Edits to a minibinder against a Micrococcaceae NlpC/P60 family protein

The target is an NlpC/P60 family protein from Micrococcaceae.

Target sequence: MSPLSNRVSSESGNIWDSAAASEAGTANGRILAFARSQLGAIQDCTVLGEGALRAAGVTGVGDESPESLMAFATPVSDPQPGDFVYYADGGMGFSHNAIYLGNGRAIHSGWNGNQTVEESVDVGSGPVYYRVNG

Starting binder sequence: EKKKYFFPSPRQMERYMEKNADKFAGMTEDEIVEAFEEKMDKEDNMPDESRETFLRYLREYLERKR

All structures and outcomes described here are computed predictions, not measurements.

Round 1. The edit p.Arg15Glu reverses a charge in binder helix 1. Arg15 has no assignable contacts, because the starting design cannot be placed reliably on the target. The edit is predicted to be harmless, but placement stays uncertain and the starting design remains the parent sequence.

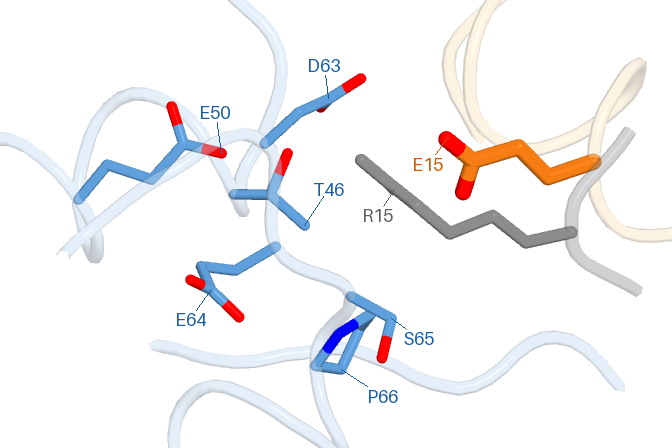
The p.Arg15Glu site near target Asp63, Glu64 and Ser65, with the old side chain gray, the new one orange and target residues blue. Each close-up shows one of several predicted models, with close polar atoms joined by dashes; the text follows the consensus of the predictions, so the two can differ.

Round 2. In p.Arg11Leu + p.Lys39Phe, hydrophobic residues replace basic ones in helices 1 and 2, neither with known contacts. By the model, binding is about as likely as before. No dependable pose emerges, and the pair is dropped.

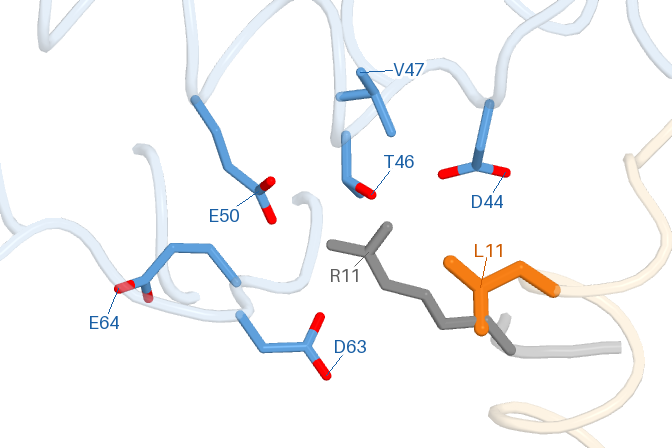
The p.Arg11Leu site with target Asp44, Thr46, Glu50 and Asp63.

Round 3. Two aromatic rings without defined partners, in the N-terminal loop and helix 3, become aliphatic in p.Phe6Leu + p.Phe54Ile. The predicted effect is neutral. The binder is still unplaced, so the parent sequence stands.

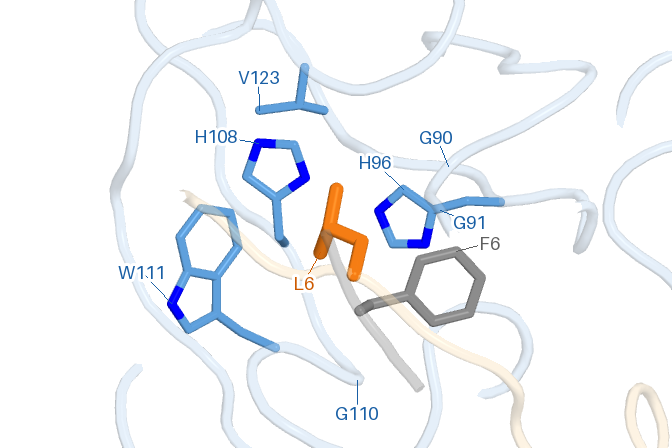
The p.Phe6Leu site with target Gly90, Gly91, His96 and Trp111.

Round 4. The edit p.Glu43Tyr puts a ring in place of an acid of unknown contacts, in the loop after helix 2. It is predicted to make little difference, leaves the interface undefined and is not kept.

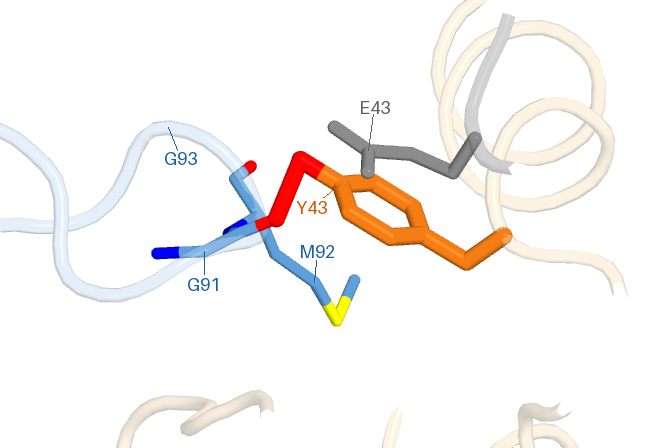
The p.Glu43Tyr site with target Gly91, Met92 and Gly93.

Round 5. With p.Tyr16Phe, a helix 1 residue with no established partner loses its hydroxyl. The model finds binding neither more nor less likely. The pose remains unresolved, and Tyr16 stays.

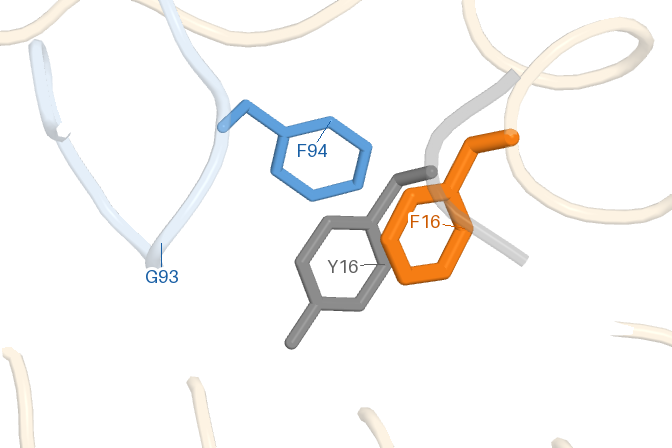
The p.Tyr16Phe site with target Gly93 and Phe94.

Round 6. The pair p.Arg11Ser + p.Phe54Leu shrinks side chains in helices 1 and 3, whose contacts are likewise unknown. It is predicted to be harmless but yields no trustworthy pose and is set aside.

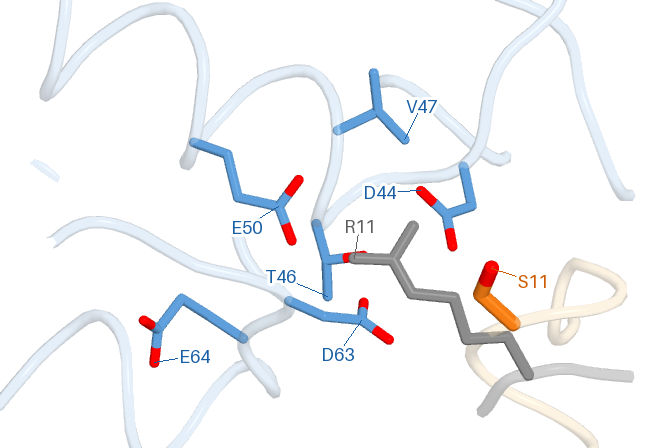
The p.Arg11Ser site with target Asp44, Thr46, Glu50 and Asp63.

Round 7. In p.Pro8Trp + p.Tyr16Lys, the N-terminal loop gains bulk and helix 1 gains a charge, at sites without defined contacts. The prediction hardly moves, and the parent sequence is unchanged. With neither design placed, this says little about what these positions tolerate at an interface.

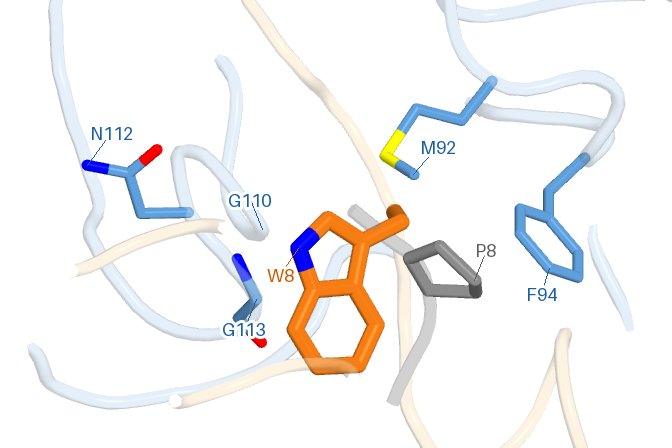
The p.Pro8Trp site with target Met92, Phe94 and Gly113.

Round 8. The edits p.Lys39Arg + p.Ser50Asp alter helices 2 and 3, where neither old residue has an assigned partner. The variant is far more likely to bind, by the model, and becomes the parent sequence. A well-defined pose appears, with Arg39 lying against target Met92 and hydrogen bonding to its backbone, while Asp50 only grazes target Gly113. Arginine's flat, hydrogen-donating tip may anchor this target loop, though neither edit is tested alone.

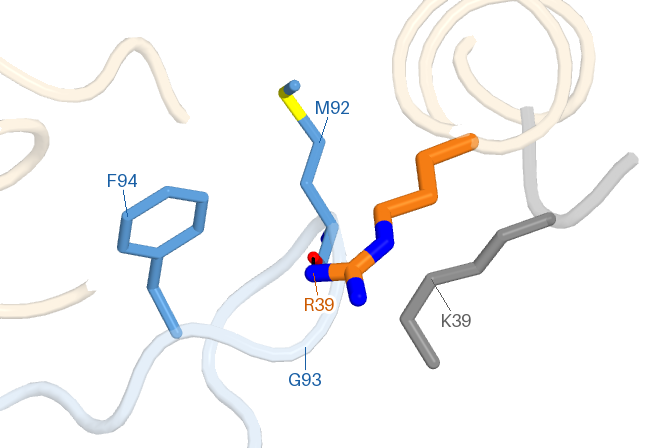
The p.Lys39Arg site with target Met92, Gly93 and Phe94.

Round 9. The pair p.Tyr16Phe + p.Phe36Tyr removes a hydroxyl from helix 1 and adds one to helix 2. Both old rings rest on target Phe94. The exchange is predicted to be harmful and is dropped. Both new rings still meet Phe94, Phe16 adds target Gly93, and binder Met13 and Met46 gain packing, so the contacts do not explain the loss. A hydroxyl at position 36 might be costly to bury.

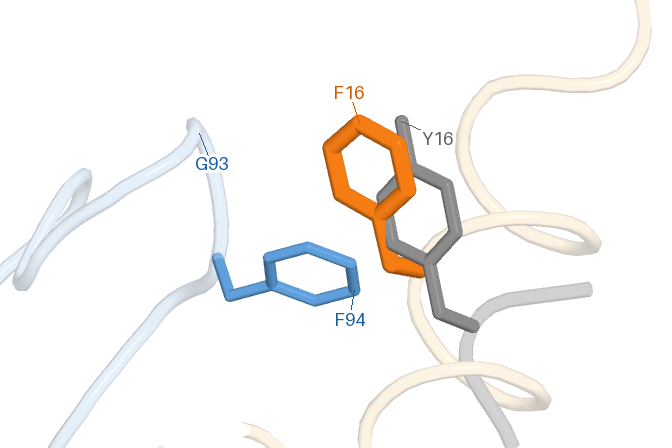
The p.Tyr16Phe site beside target Gly93 and Phe94.

Round 10. Two loop residues change in p.Phe7Ile + p.Met46Ala. Phe7 lies against target Gly113 and Asn114, and its backbone hydrogen bonds to target Gly110 and Asn114. Met46 only brushes target Met92. By the model, the variant is less likely to bind, and it is discarded. Ile7 keeps only faint contacts, Ala46 has no steady ones, and binder Tyr5 and Phe6 lose interactions with target Asn112 and Trp111, respectively. Branched isoleucine may unseat this stretch, although Ala46 could contribute.

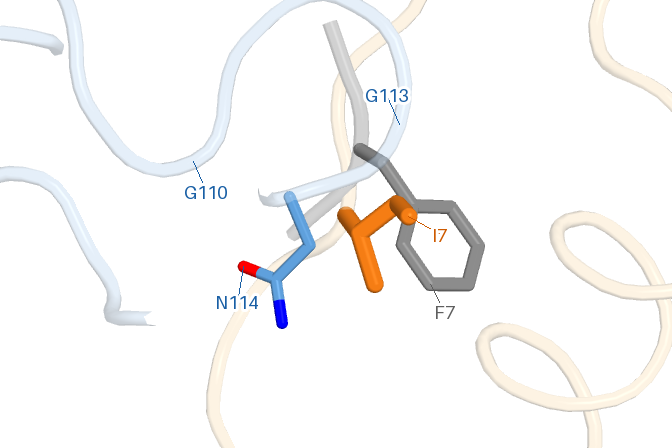
The p.Phe7Ile site with target Gly110, Gly113 and Asn114.

Round 11. The edit p.Phe6Tyr adds a hydroxyl to a loop ring nestled among target Gly90, Gly91, Phe94, His96 and Trp111. It is predicted to be harmful, so Phe6 stays. Tyr6 retains only the glycine contacts, suggesting that the aromatic pocket does not accommodate a longer, polar tip.

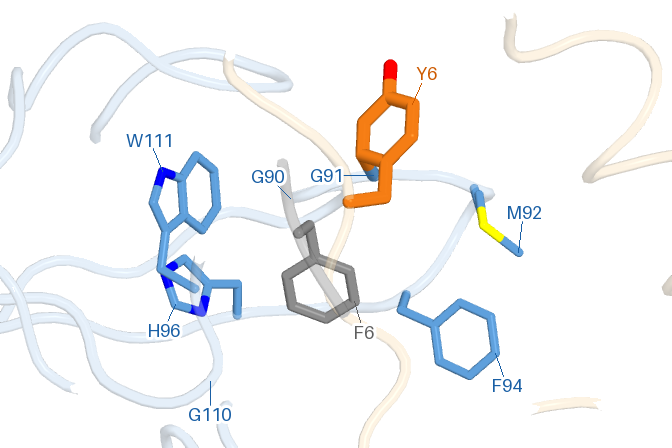
The p.Phe6Tyr site with target Gly90, Gly91, Phe94, His96 and Trp111.

Round 12. The edit p.Lys4Gly removes a loop side chain that packs and forms a salt bridge with target Glu119. The backbone of Lys4 also hydrogen bonds to target Asn112. Binding becomes far more likely, by the model, and the variant is the new parent sequence. Gly4 just skims target Trp111, Asn112 and Glu119, and binder Tyr5 loses a hydrogen bond to target Gly113. However, binder Met13 and Met46 now pack against target Phe94 and Met92, respectively. Glycine's flexibility may let the whole binder settle better, outweighing the lost salt bridge.

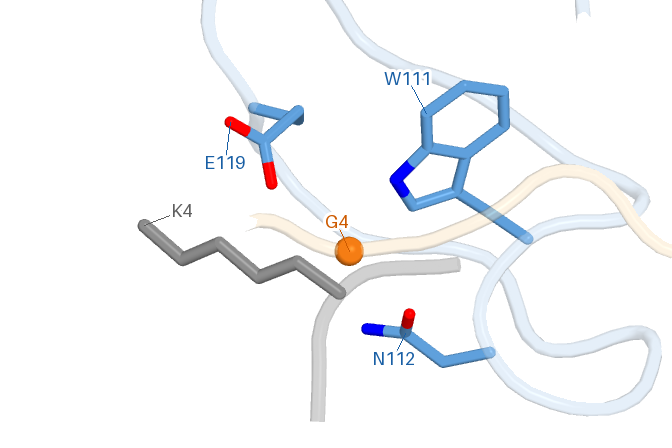
The p.Lys4Gly site with target Trp111, Asn112 and Glu119.

Round 13. In p.Ser9Asn + p.Tyr16Lys, the outgoing loop serine touches and hydrogen bonds to target Asp44, and the outgoing tyrosine covers target Gly93 and Phe94. The pair is predicted to be severely harmful and is rejected. The binder can no longer be placed reliably. Asparagine may be too large beside Asp44, or lysine a poor replacement for a ring against Phe94.

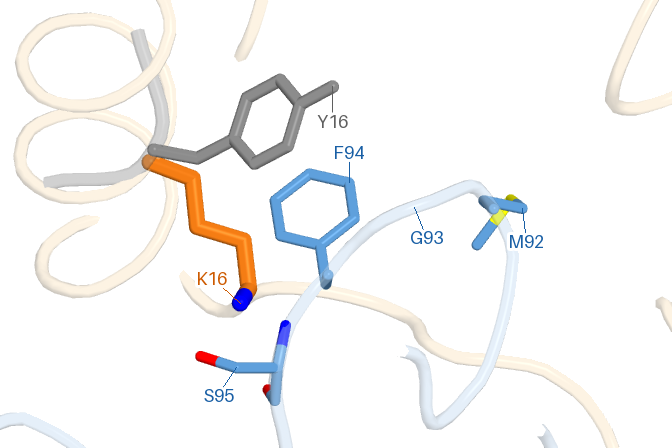
The p.Tyr16Lys site, with the variant overlaid on the parent sequence's pose, near target Met92, Gly93 and Phe94.

Round 14. The edit p.Phe6Leu makes aliphatic the residue that sits among target Gly90, Gly91, Phe94, His96 and Trp111. The model rates this variant less likely to bind, and it is not kept. Leu6 reaches the same residues, but binder Met13 loses target Phe94, while binder Lys3 and Pro8 gain contacts elsewhere. Together with round 11, this suggests that the pocket prefers a flat, nonpolar ring.

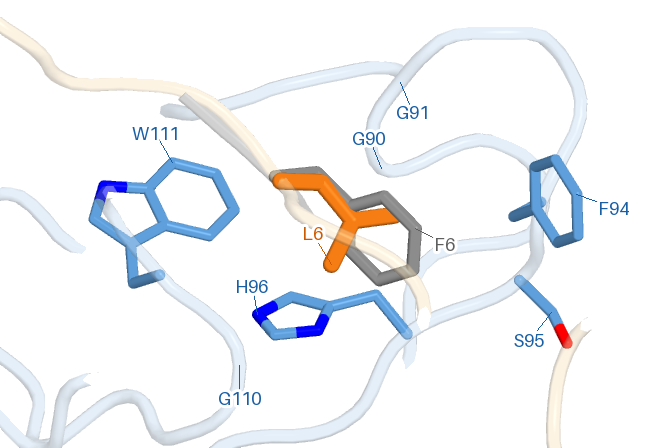
The p.Phe6Leu site with target Gly90, Gly91, Phe94, His96 and Trp111.

Round 15. The pair p.Arg15Ile + p.Tyr16Leu alters neighbors in helix 1. Arg15 forms a salt bridge with target Asp63, hydrogen bonds to the backbone of target Glu64 and leans on target Ser65. Tyr16 covers target Gly93 and Phe94. The predicted harm is large, and the parent sequence stands. Ile15 scarcely reaches its partners, Leu16 keeps only Phe94, and binder Phe6 shifts from target Gly90 and Gly91 toward His108, Gly110 and Val123. Losing the polar anchor at position 15 plausibly contributes.

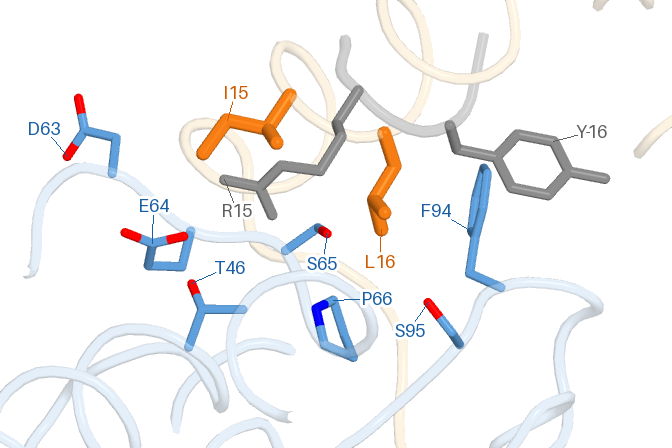
The p.Arg15Ile + p.Tyr16Leu sites with target Asp63, Glu64, Ser65 and Phe94.

Round 16. The edit p.Arg15Glu returns, now replacing an arginine engaged with target Asp63, Glu64 and Ser65. The variant is far less likely to bind, by the model, and is dropped. No reliable pose survives, probably because an acid is repelled by this acidic loop. In round 1, the same edit had no defined interface to disrupt.

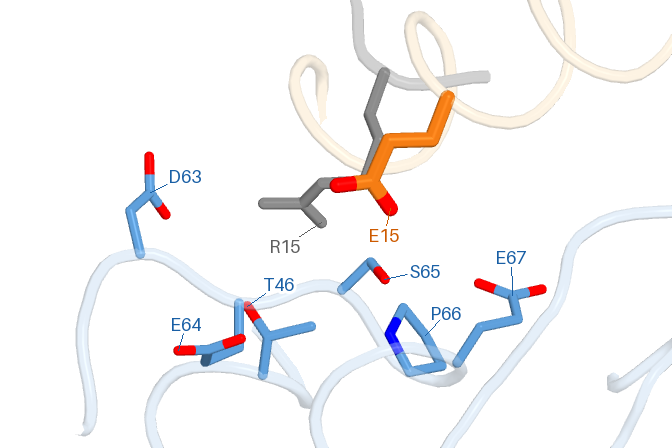
The p.Arg15Glu site with target Asp63, Glu64, Ser65 and Glu67.

Round 17. The edits p.Gln12His + p.Tyr16His place two imidazoles on one face of helix 1. Gln12 touches target Asp44, and Tyr16 lies on target Gly93 and Phe94. The pair is predicted to be helpful and enters the parent sequence. His12 packs against target Asp44 and Pro66 and hydrogen bonds to Asp44 and the backbone of target Ser95, while His16 preserves the tyrosine's contacts. Binder Gly4 and Ser9 gain backbone hydrogen bonds to target Glu119 and Asp44, respectively, though binder Arg11 loses its bonds to target Asp44, Thr46 and Glu50. His12's bridging of target loops may explain the gain, but the edits are not separated.

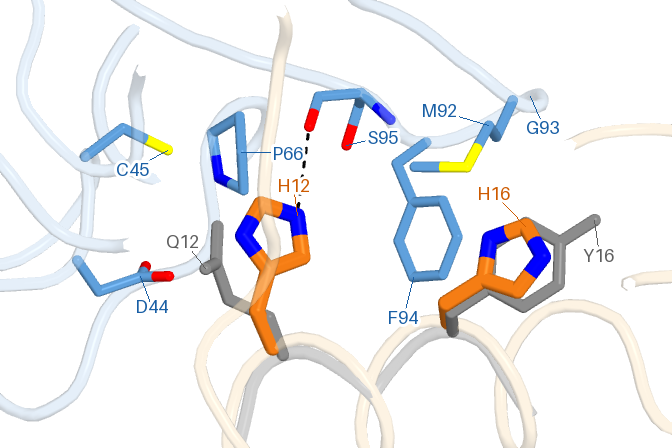
The p.Gln12His + p.Tyr16His sites with target Asp44, Pro66, Gly93, Phe94 and Ser95.

Round 18. With p.Arg15Gln, a shorter, neutral amide replaces the arginine that holds target Asp63, Glu64 and Ser65. The edit is predicted to be very harmful, so Arg15 stays. Gln15 keeps the Glu64 and Ser65 contacts but misses Asp63, and binder Gly4 loses its bond to target Glu119. New contacts from binder Arg11 do not compensate, which points to the importance of reaching Asp63 from position 15.

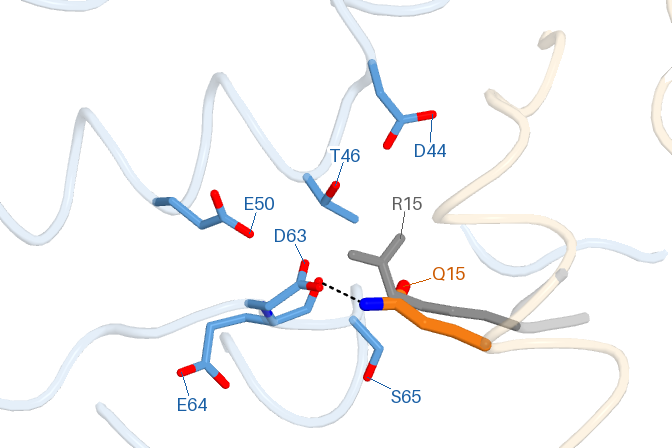
The p.Arg15Gln site with target Asp63, Glu64 and Ser65.

Round 19. The pair p.Arg15Tyr + p.Phe54Leu replaces the same arginine, bound to target Asp63, Glu64 and Ser65, and a helix 3 ring that rests on target Met92 and Phe94. It is predicted to be harmless but brings no gain and is not adopted. Tyr15 hydrogen bonds to Asp63 and the Glu64 backbone and packs against target Thr46, Glu64 and Ser65, while Leu54 keeps only Met92. A long hydrogen bond donor may therefore substitute for the charge, although the two edits could offset each other.

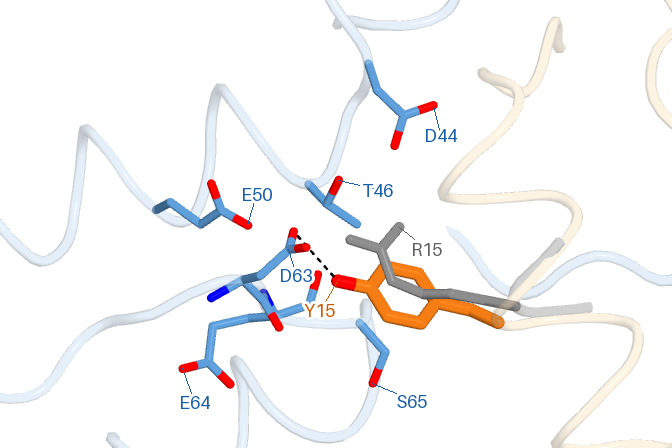
The p.Arg15Tyr site with target Thr46, Asp63, Glu64 and Ser65.

The best design is that of round 17, carrying p.Lys4Gly + p.Gln12His + p.Tyr16His + p.Lys39Arg + p.Ser50Asp. It has a well-defined modelled interface and is far more likely to bind than the starting design, by the model.

Final binder sequence: EKKGYFFPSPRHMERHMEKNADKFAGMTEDEIVEAFEERMDKEDNMPDEDRETFLRYLREYLERKR

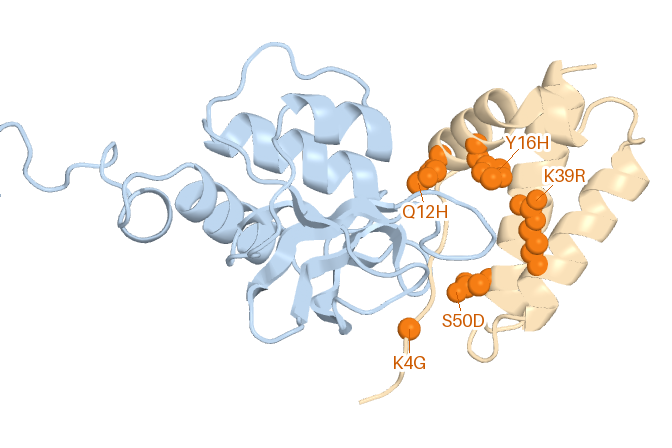
The final complex, with the target pale blue, the binder pale orange and side chains that differ from the start shown as orange spheres.

The predictions favor a binder that engages three regions of this target. First, the binder's N-terminal loop runs along target Gly110 to Asn114, with backbone hydrogen bonds from Tyr5 and Phe7. Here the model prefers glycine to lysine at position 4, and phenylalanine to tyrosine or leucine at position 6, beside target His96 and Trp111.

Second, helix 1 and the preceding loop offer hydrogen bond donors to the target's acids. Ser9 and His12 meet target Asp44, Arg11 and Arg15 meet target Asp63, and Lys19 meets target Glu67. Position 15 appears to need a donor long enough to reach Asp63, arginine or possibly tyrosine. Glutamate and glutamine are strongly disfavored there.

Third, target Met92 and Phe94 are enclosed by mostly nonpolar or ring-bearing binder residues, including Pro8, Met13, His16, Phe36, Met40, Met46 and Phe54, with Arg39 bonding to the Met92 backbone. On the weaker evidence of paired edits, the predictions favor keeping Phe7, Ser9, Phe36 and Arg39, and avoiding lysine or leucine in place of the ring at position 16.